# Shaping a minibinder for a GatB/YqeY domain-containing protein

The target is a GatB/YqeY domain-containing protein from a Syntrophomonadaceae bacterium, possibly a single domain of it: MSLADRLLEDMKKAMKDREVSKIRLATIRMIRAAQKEAEIDKRDGLTDDEILAILNRELKKRRDVVGDYERANRTEDVIRLQQEISVIQEYLPEQLEESELRAIIEKTIEELQATGPGDIGRVMKQLMPGLKGRADGKLVKQIVDQVLQ

The starting design is a 75-residue minibinder: SSEEEQEIRRLILKAYSIINKKRRKNKKIDEELYAKLQRAIYEAIKLLEKPDKDEKEVRSIKQNLKKSVEAFKNS

Structure prediction before any mutation:
């Protein structure tokens, strides 16, 4: 089942129990709205990789601001953001643990014979296709920086 | 009371911290316990929206939410 099909089916299920699923339904609708906007010039719809890109973008938006709301004691907004984050994460692939991520990064650096900060771009370009939605891009860059000094 | 309501809010945030951590660690989610946790969160949010709250109901919802969080955490 494609991500597009799964999002549609889950939206239909959430509509059947709107009281319990209010935030879930709204979040899925927002994801599908972004999907439909991206599909305007495409005859075949979006691929799973393109939908994963949408999911990662929507996740990043929320993670980037949640700390600000926490510091402002905006508790109800933090709860809503965490609910939305939880829904988006249902559709992302299972996340790599830091040790697994580090092993992949170190192996890639060795294979590319990367030796210093000037190689960061090459390393990230090689890594990112395999890490789509599986790791926090900020953490990936931090580990790459650490290994390359 | 306001203290009890803030404690309920902290439990909701703790619940999402645990959910997000389990997904990031590639841990298998117990779907029955997850569904029970989501129901407990929903009931807590509905309670927080009420203009007048029965203190016995507040304590009951808080205890149920706390139990659901711990059960899910330990699964």
């Amino acid at each position: 089942m494609s991500l597009a099909d799964r999002l549609l089916e889950d939206m239909k299920k959430a509509m059947k129990d709107r009281e319990v699923s209010k935030i879930r339904l709204a979040t899925i609708r927002m994801i599908r709205a972004a999907q439909k906007e991206a599909e305007i010039d495409k005859r075949d719809g979006l691929t799973d990789d393109e939908i994963l890109a949408i999911l990662n973008r929507e996740l990043k938006k929320r993670r980037d601001v949640v700390g600000d709301y926490e510091r402002a004691n905006r508790t109800e907004d933090v709860i809503r953001l965490q609910q939305e984050i939880s829904v988006i994460q249902e559709y992302l692939p299972e996340q790599l643990e830091e040790s697994e991520l580090r092993a992949i990064i170190e192996k890639t650096i060795e294979e590319l014979q990367a030796t210093g900060p000037g190689d960061i771009g090459r390393v990230m370009k090689q890594l990112m296709p395999g890490l789509k939605g599986r790791a926090d891009g900020k953490l990936v860059k931090q580990i790459v920086d650490q290994v390359l000094q | 009371s306001s203290e009890e309501e803030q404690e309920i809010r902290r439990l909701i945030l703790k619940a999402y911290s645990i959910i997000n951590k389990k997904r990031r660690k590639n841990k298998k989610i117990d779907e029955e316990l997850y569904a029970k946790l989501q129901r407990a969160i929903y009931e807590a949010i509905k309670l927080l929206e009420k203009p007048d709250k029965d203190e016995k109901e507040v304590r009951s919802i808080k205890q149920n939410l706390k139990k659901s969080v711990e059960a899910f955490k330990n699964s």

The site centers on a target helix that runs from Thr75 and Glu76, past hydrophobic Val78 and Ile79, to a polar stretch of Gln82, Gln83, Ser86, Gln89 and Glu90. The binder's first helix lies along this surface, while its second reaches the target's Glu19 and Val20.

All structures and binding effects here are computed, not measured. Each mutant is made from the current lead, the best design so far, beginning with the starting design.

## 1. Ile12 to Val, Ile19 to Thr

These replacements appear to impair predicted binding. Val12 still rests on the target's Ile79, but Thr19 gives up a faint touch on its Ser86. Elsewhere, the binder loses a hydrogen bond to the target's Gln82 and a contact with its Glu94, so the smaller side chains may loosen the first helix's fit.

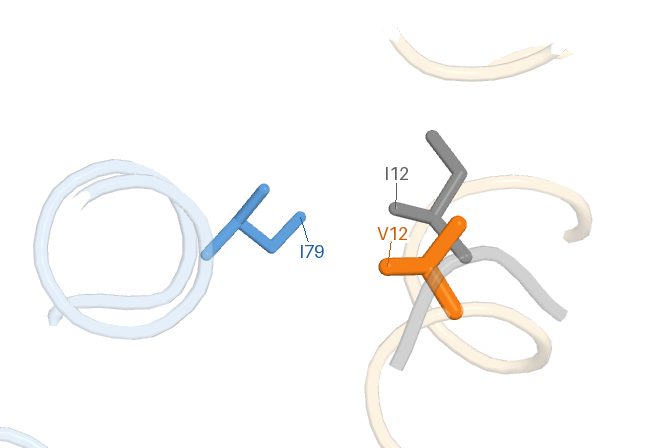
Ile12 to Val, with the old side chain gray, the new one orange and the target's Ile79 blue. Here and below, any dashes link polar atoms that lie close in one sampled model; a bond that most other predictions lack is treated as absent in the text.

## 2. Leu13 to Asp, Tyr16 to Ser, Tyr42 to Arg

This mutant is predicted to perform far worse than the current lead. It has no reliable bound position, so its contacts are unknown. Leu13 had covered the target's Val78 and Ile79, a patch unlikely to welcome a charge, and both tyrosines had supplied packing surface.

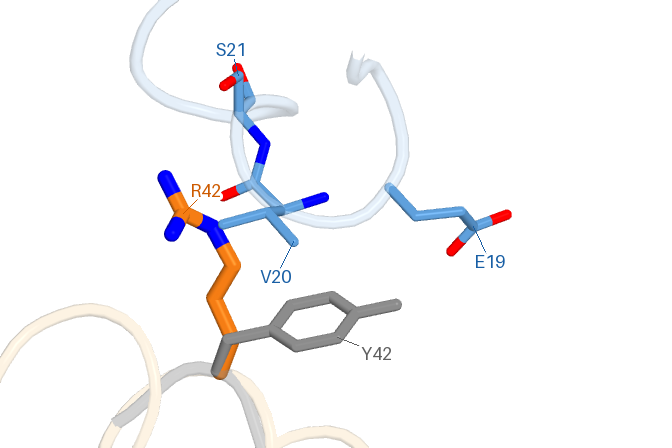
Tyr42 to Arg, laid onto the earlier design's pose, beside the target's Glu19, Val20 and Ser21.

## 3. Arg9 to Trp, Ile12 to Leu, Tyr42 to Glu

The modelled result is a far worse binder than the current lead, with no dependable pose. Tryptophan cannot reproduce Arg9's salt bridge to the target's Glu76, and Glu42 puts an acid where tyrosine had hydrogen-bonded to the target's acidic Glu19. Either could contribute.

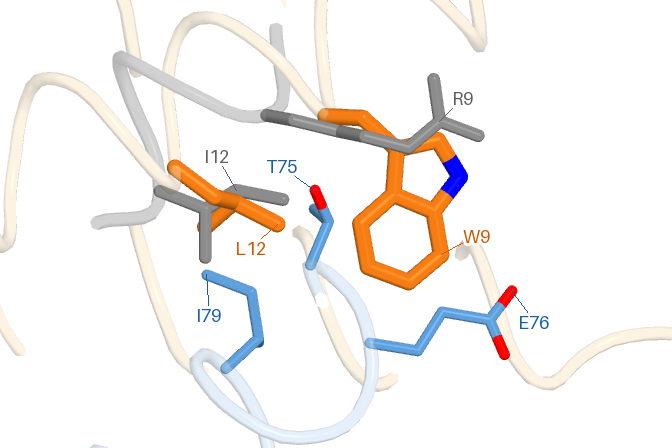
Arg9 to Trp and Ile12 to Leu near the target's Thr75, Glu76 and Ile79.

## 4. Tyr16 to Met, Arg39 to Leu

This pair is predicted to render the binder much less sticky, and its placement becomes uncertain. Tyr16 had lain across the target's Gln82, Gln83 and Ser86, and Arg39 against its Val20. Flexible methionine may be a poor substitute for a flat ring, though Leu39 could matter too.

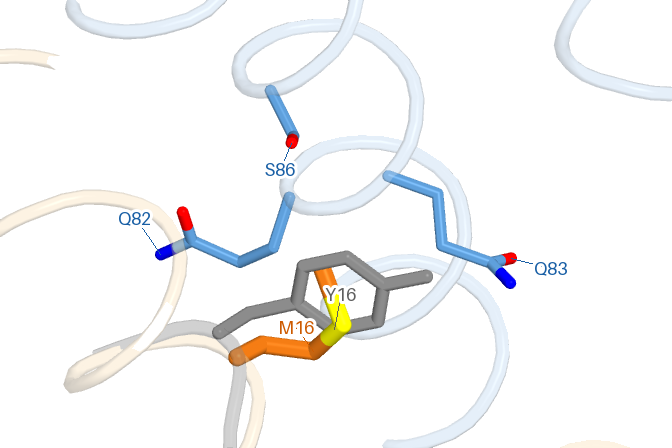
Tyr16 to Met beside the target's Gln82, Gln83 and Ser86.

## 5. Ile12 to Leu, Arg39 to Gln, Ile45 to Glu

Relative to the current lead, these replacements make a far poorer predicted binder. Glu45 gains a hydrogen bond to the target's Gln83, but Leu12 only grazes its Ile79, Gln39 lets go of its Val20, and the binder's Arg9 leaves its Thr75. The lost packing seems to outweigh the new bond.

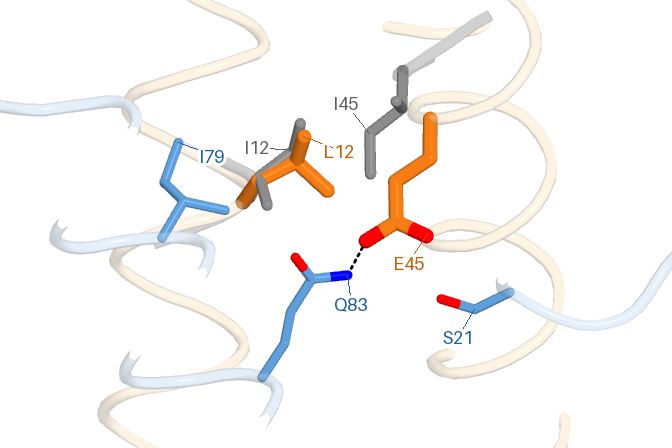
Ile45 to Glu and Ile12 to Leu with the target's Ser21, Ile79 and Gln83.

## 6. Tyr16 to His, Asn20 to Leu, Arg23 to Lys

The computed consequence is greatly weakened binding, and no convincing pose emerges. All three positions had faced the target's polar stretch. Leucine's side chain cannot replace Asn20's hydrogen bond to the target's Gln82, and histidine offers a smaller ring, so several losses may add up.

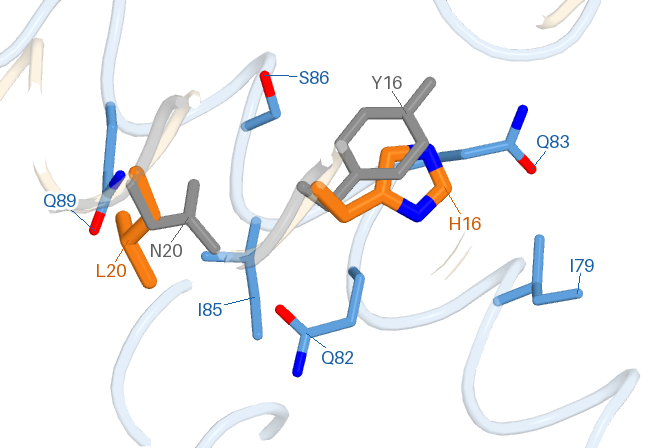
Tyr16 to His and Asn20 to Leu, laid onto the earlier pose, near the target's Gln82, Gln83, Ser86 and Gln89.

## 7. Arg9 to Gln, Leu13 to Val, Asn20 to Ser

These replacements appear to impair predicted binding severely. The binder shifts, and Gln9 lies against the target's Thr75 and Ile79 without a salt bridge. Val13 keeps the target's Val78 but loses Ile79, while Ser20 no longer bonds to its Gln82. The shorter side chains may lack the necessary reach.

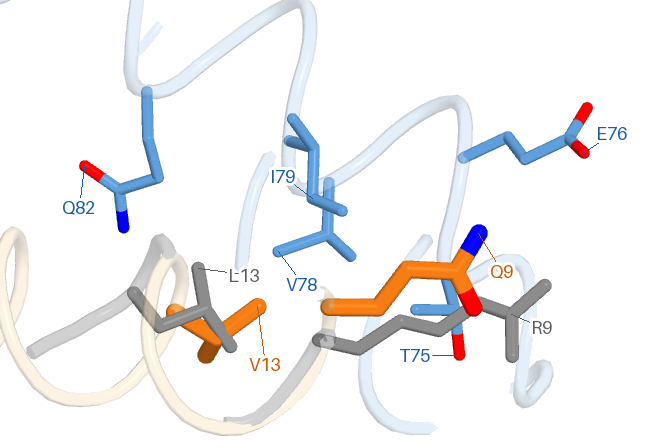
Arg9 to Gln and Leu13 to Val by the target's Thr75, Glu76, Val78 and Ile79.

## 8. Arg9 to Tyr, Tyr42 to Leu, Lys46 to Arg

In the model, this mutant performs far worse than the current lead. The pose moves, and the salt bridges to the target's Glu76 and Glu19 disappear, although Arg46 bonds to Glu19's backbone. Leu42 merely brushes the target, suggesting that it cannot stand in for the ring.

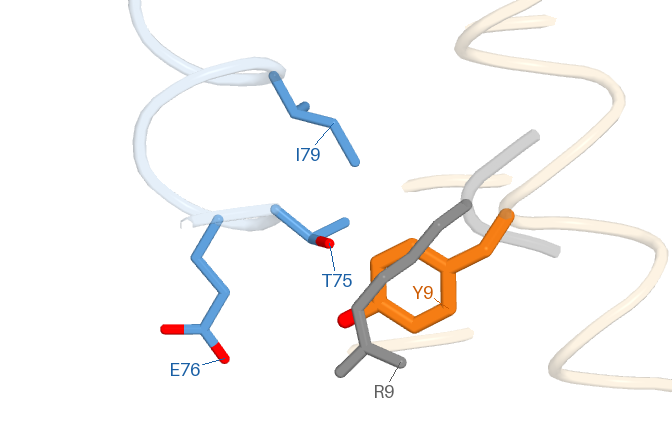
Arg9 to Tyr beside the target's Thr75, Glu76 and Ile79.

## 9. Ile12 to Ser, Tyr16 to Glu, Tyr42 to Phe

This mutant is expected to be a worse binder than the current lead. Ser12 still meets the target's Ile79, Glu16 hydrogen-bonds to its Gln83 but leaves Ser86, and Phe42 sits on its Glu19 and Val20 without the old hydrogen bond. The surviving packing may limit the damage.

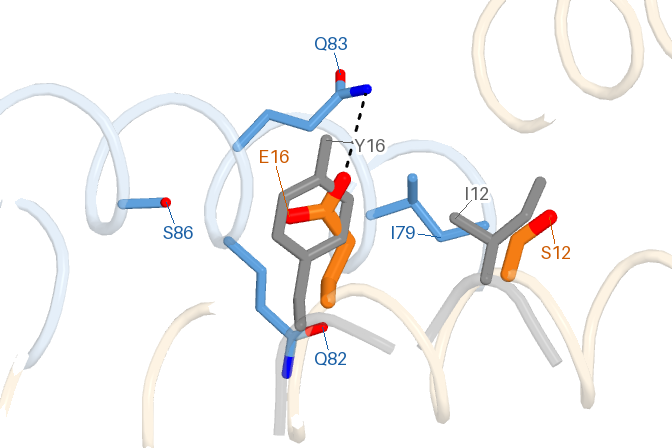
Tyr16 to Glu and Ile12 to Ser with the target's Ile79, Gln82, Gln83 and Ser86.

## 10. Arg9 to Ala, Tyr16 to Asp, Ile45 to Val

These replacements leave the modelled binder much less sticky, with no trustworthy placement. All three side chains shrink. Short, charged aspartate seems ill suited to covering the target's Gln82, Gln83 and Ser86 as Tyr16 does, but its effect is not isolated.

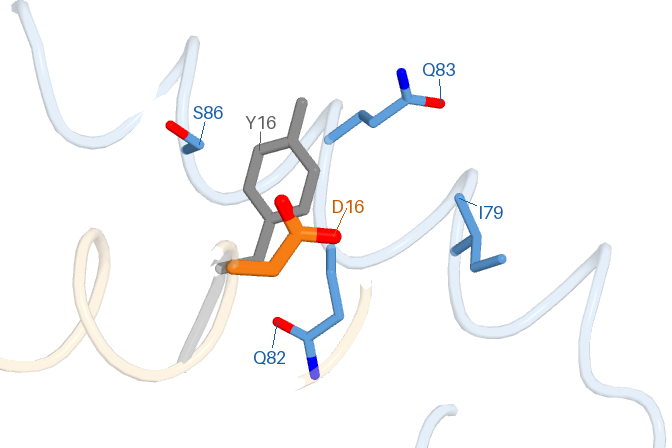
Tyr16 to Asp, laid onto the earlier pose, by the target's Ile79, Gln82, Gln83 and Ser86.

## 11. Arg9 to Lys, Asn20 to Gly

Compared with the current lead, this pair makes a poorer predicted binder. Lys9 preserves the salt bridge to the target's Glu76, but Gly20 loses the bond to its Gln82 and the binder repositions. Glycine also tends to destabilize helices, which may add to the cost.

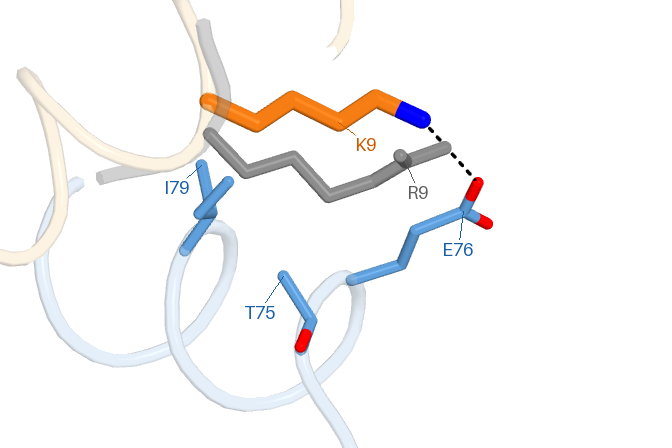
Arg9 to Lys near the target's Thr75, Glu76 and Ile79.

## 12. Ile12 to Arg, Asn26 to Gln, Lys46 to Ile

The predicted consequence is sharply weakened binding, and the pose is unresolved. Arg12 puts a long, charged chain where isoleucine met the target's Ile79, and Ile46 cannot form a salt bridge with its Glu19. Both are plausible costs, while the effect of Gln26, in the binder's loop, is unclear.

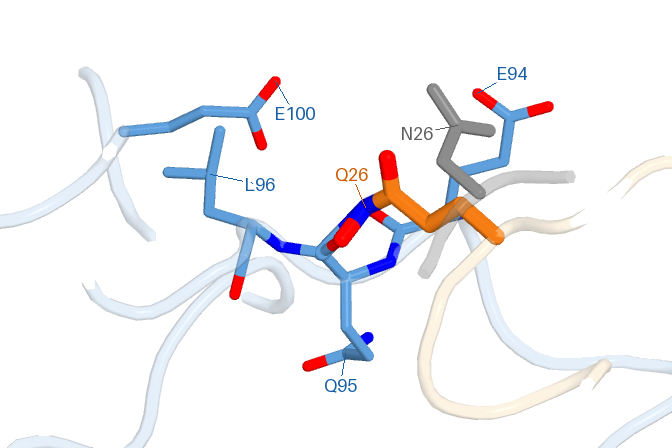
Asn26 to Gln beside the target's Glu94, Gln95, Leu96 and Glu100.

## 13. Leu13 to Trp, Arg23 to Asn

This pair appears to impair computed binding greatly, leaving no credible pose. Tryptophan may be too bulky for Leu13's seat on the target's Val78 and Ile79. Asparagine may also be too short to reach its Gln89 and Glu90 as Arg23 does.

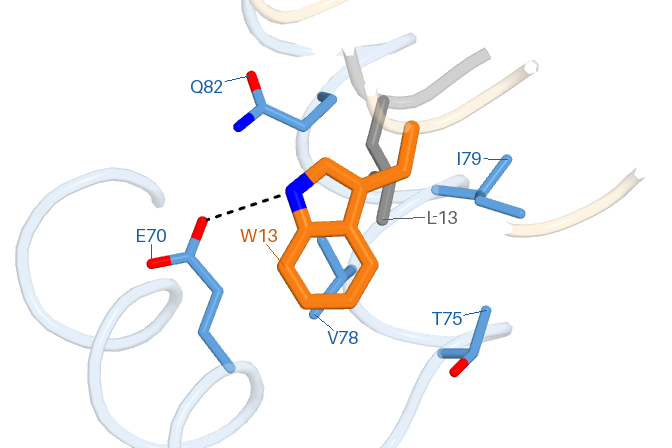
Leu13 to Trp with the target's Thr75, Val78, Ile79 and Gln82.

## 14. Arg9 to Pro, Tyr16 to His, Lys25 to Gln

This mutant is predicted to perform far worse than the current lead and cannot be placed reliably. Proline may disrupt the first helix, and histidine again shrinks the ring facing the target's Gln82 and Gln83. Lys25 had only skimmed the target's Glu97.

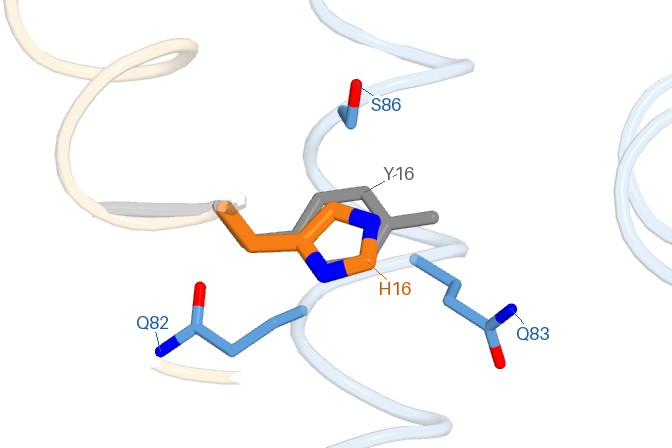
Tyr16 to His, laid onto the earlier pose, near the target's Gln82, Gln83 and Ser86.

## 15. Tyr16 to Phe, Arg23 to Leu, Ile45 to Lys

This mutant is a better predicted binder and becomes the current lead. Phe16 keeps a ring against the target's Gln82 and Gln83, suggesting that the hydroxyl is dispensable. Leu23 lies on the target's Ser86, Gln89 and Glu90, polar residues whose carbon atoms still offer packing surface.

Lys45 turns a faint touch on the target's Gln83 into a hydrogen bond, and the binder's Tyr34 gains one to Glu90 on the target. No single replacement can take the credit.

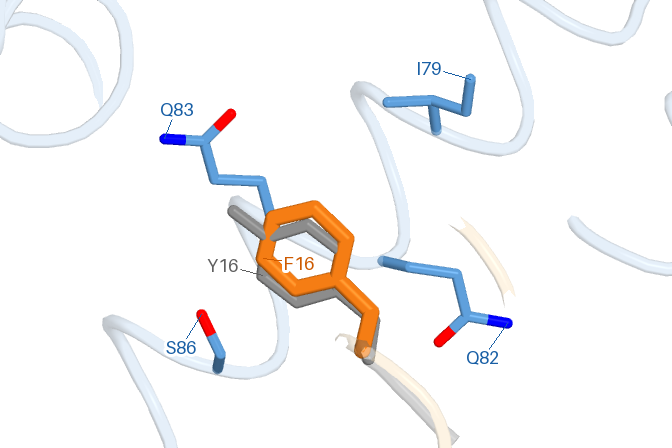
Tyr16 to Phe beside the target's Ile79, Gln82, Gln83 and Ser86.

## 16. Asn20 to Gln, Asn26 to Gly

These replacements render the modelled binder stickier, and both are carried into the current lead. In mutant 15, Asn20 already hydrogen-bonds to the target's Gln82, Ser86 and Gln89. The longer Gln20 rearranges that network, bonding to Ser86's side chain and adding packing against the target's Ile85 and Gln89.

Gly26 hardly touches the target's Glu94, but it may help by relaxing the binder's loop.

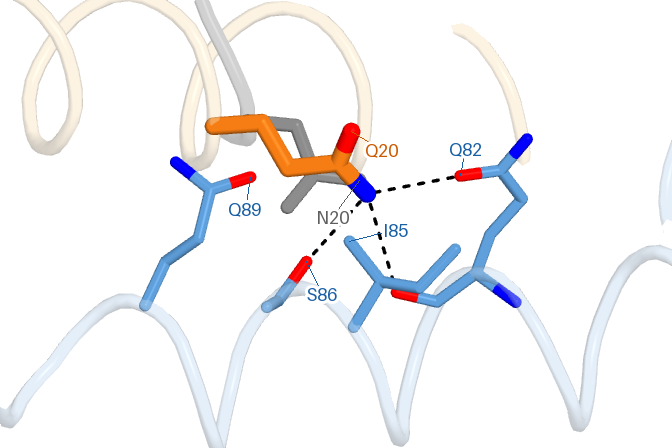
Asn20 to Gln among the target's Gln82, Ile85, Ser86 and Gln89.

## 17. Arg9 to Gly, Tyr34 to Lys

Relative to the current lead, this pair makes a roughly equivalent predicted binder and is not kept. Gly9 gives up the salt bridge to the target's Glu76 and nearly all its packing. Lys34 forms a salt bridge with the target's Glu90, though close to the target's positive Arg24. The effects may cancel, or Arg9 may matter less than its contacts suggest.

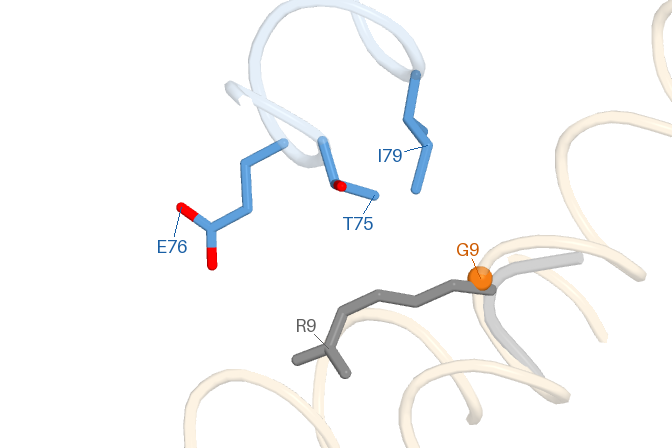
Arg9 to Gly by the target's Thr75, Glu76 and Ile79.

## 18. Ser17 to Ala, Arg39 to Tyr

The computed consequence is essentially preserved binding, so the current lead stays. Binder position 17 makes no lasting contact either way. Tyr39 loses a salt bridge to the target's Asp17 but still covers its Val20, hinting that packing matters more than charge here.

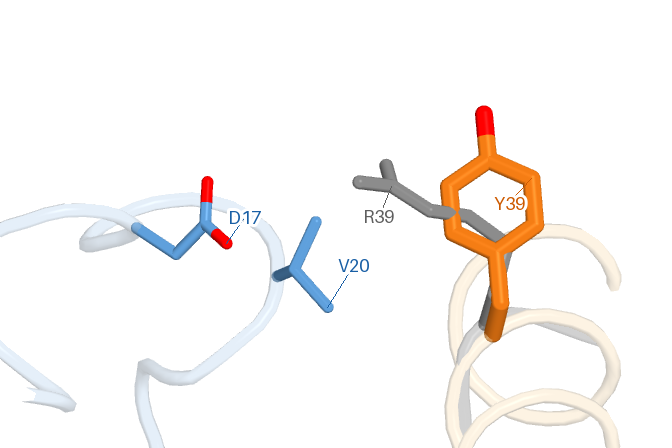
Arg39 to Tyr beside the target's Asp17 and Val20.

## What this target wants

The best design is mutant 16, which carries Phe16, Gln20, Leu23, Gly26 and Lys45 and is predicted to bind far better than the start: SSEEEQEIRRLILKAFSIIQKKLRKGKKIDEELYAKLQRAIYEAKKLLEKPDKDEKEVRSIKQNLKKSVEAFKNS

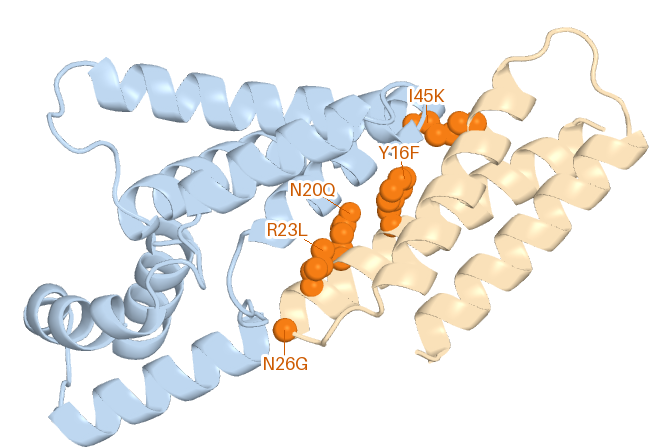
The final complex, with the target pale blue, the binder pale orange and the side chains that differ from the start as orange spheres.

Because every mutant combines replacements, preferences at single positions are inferences. Along the first helix, the predictions favor medium-sized hydrophobic side chains, Ile12 and Leu13, over the target's Val78 and Ile79 patch. They also favor a six-membered aromatic ring at 16 against the target's Gln82 and Gln83, a glutamine at 20 that both packs and hydrogen-bonds along the polar stretch, and leucine at 23 against the target's Gln89 and Glu90.

On the second helix, the favored design has an aromatic ring at 42 over the target's Glu19 and Val20, a side chain at 39 large enough to reach Val20, and hydrogen bonds from Tyr34 and Lys45 to the target's Glu90 and Gln83. Binder positions 9, 17, 34 and 39 tolerate some change, at least in the pairs tried.

The predictions disfavor combinations that put charge on the hydrophobic patch, resize Leu13, remove the six-membered rings at 16 or 42, or take away the amide at 20. Overall, they favor adding hydrogen bonds while keeping the central packing intact.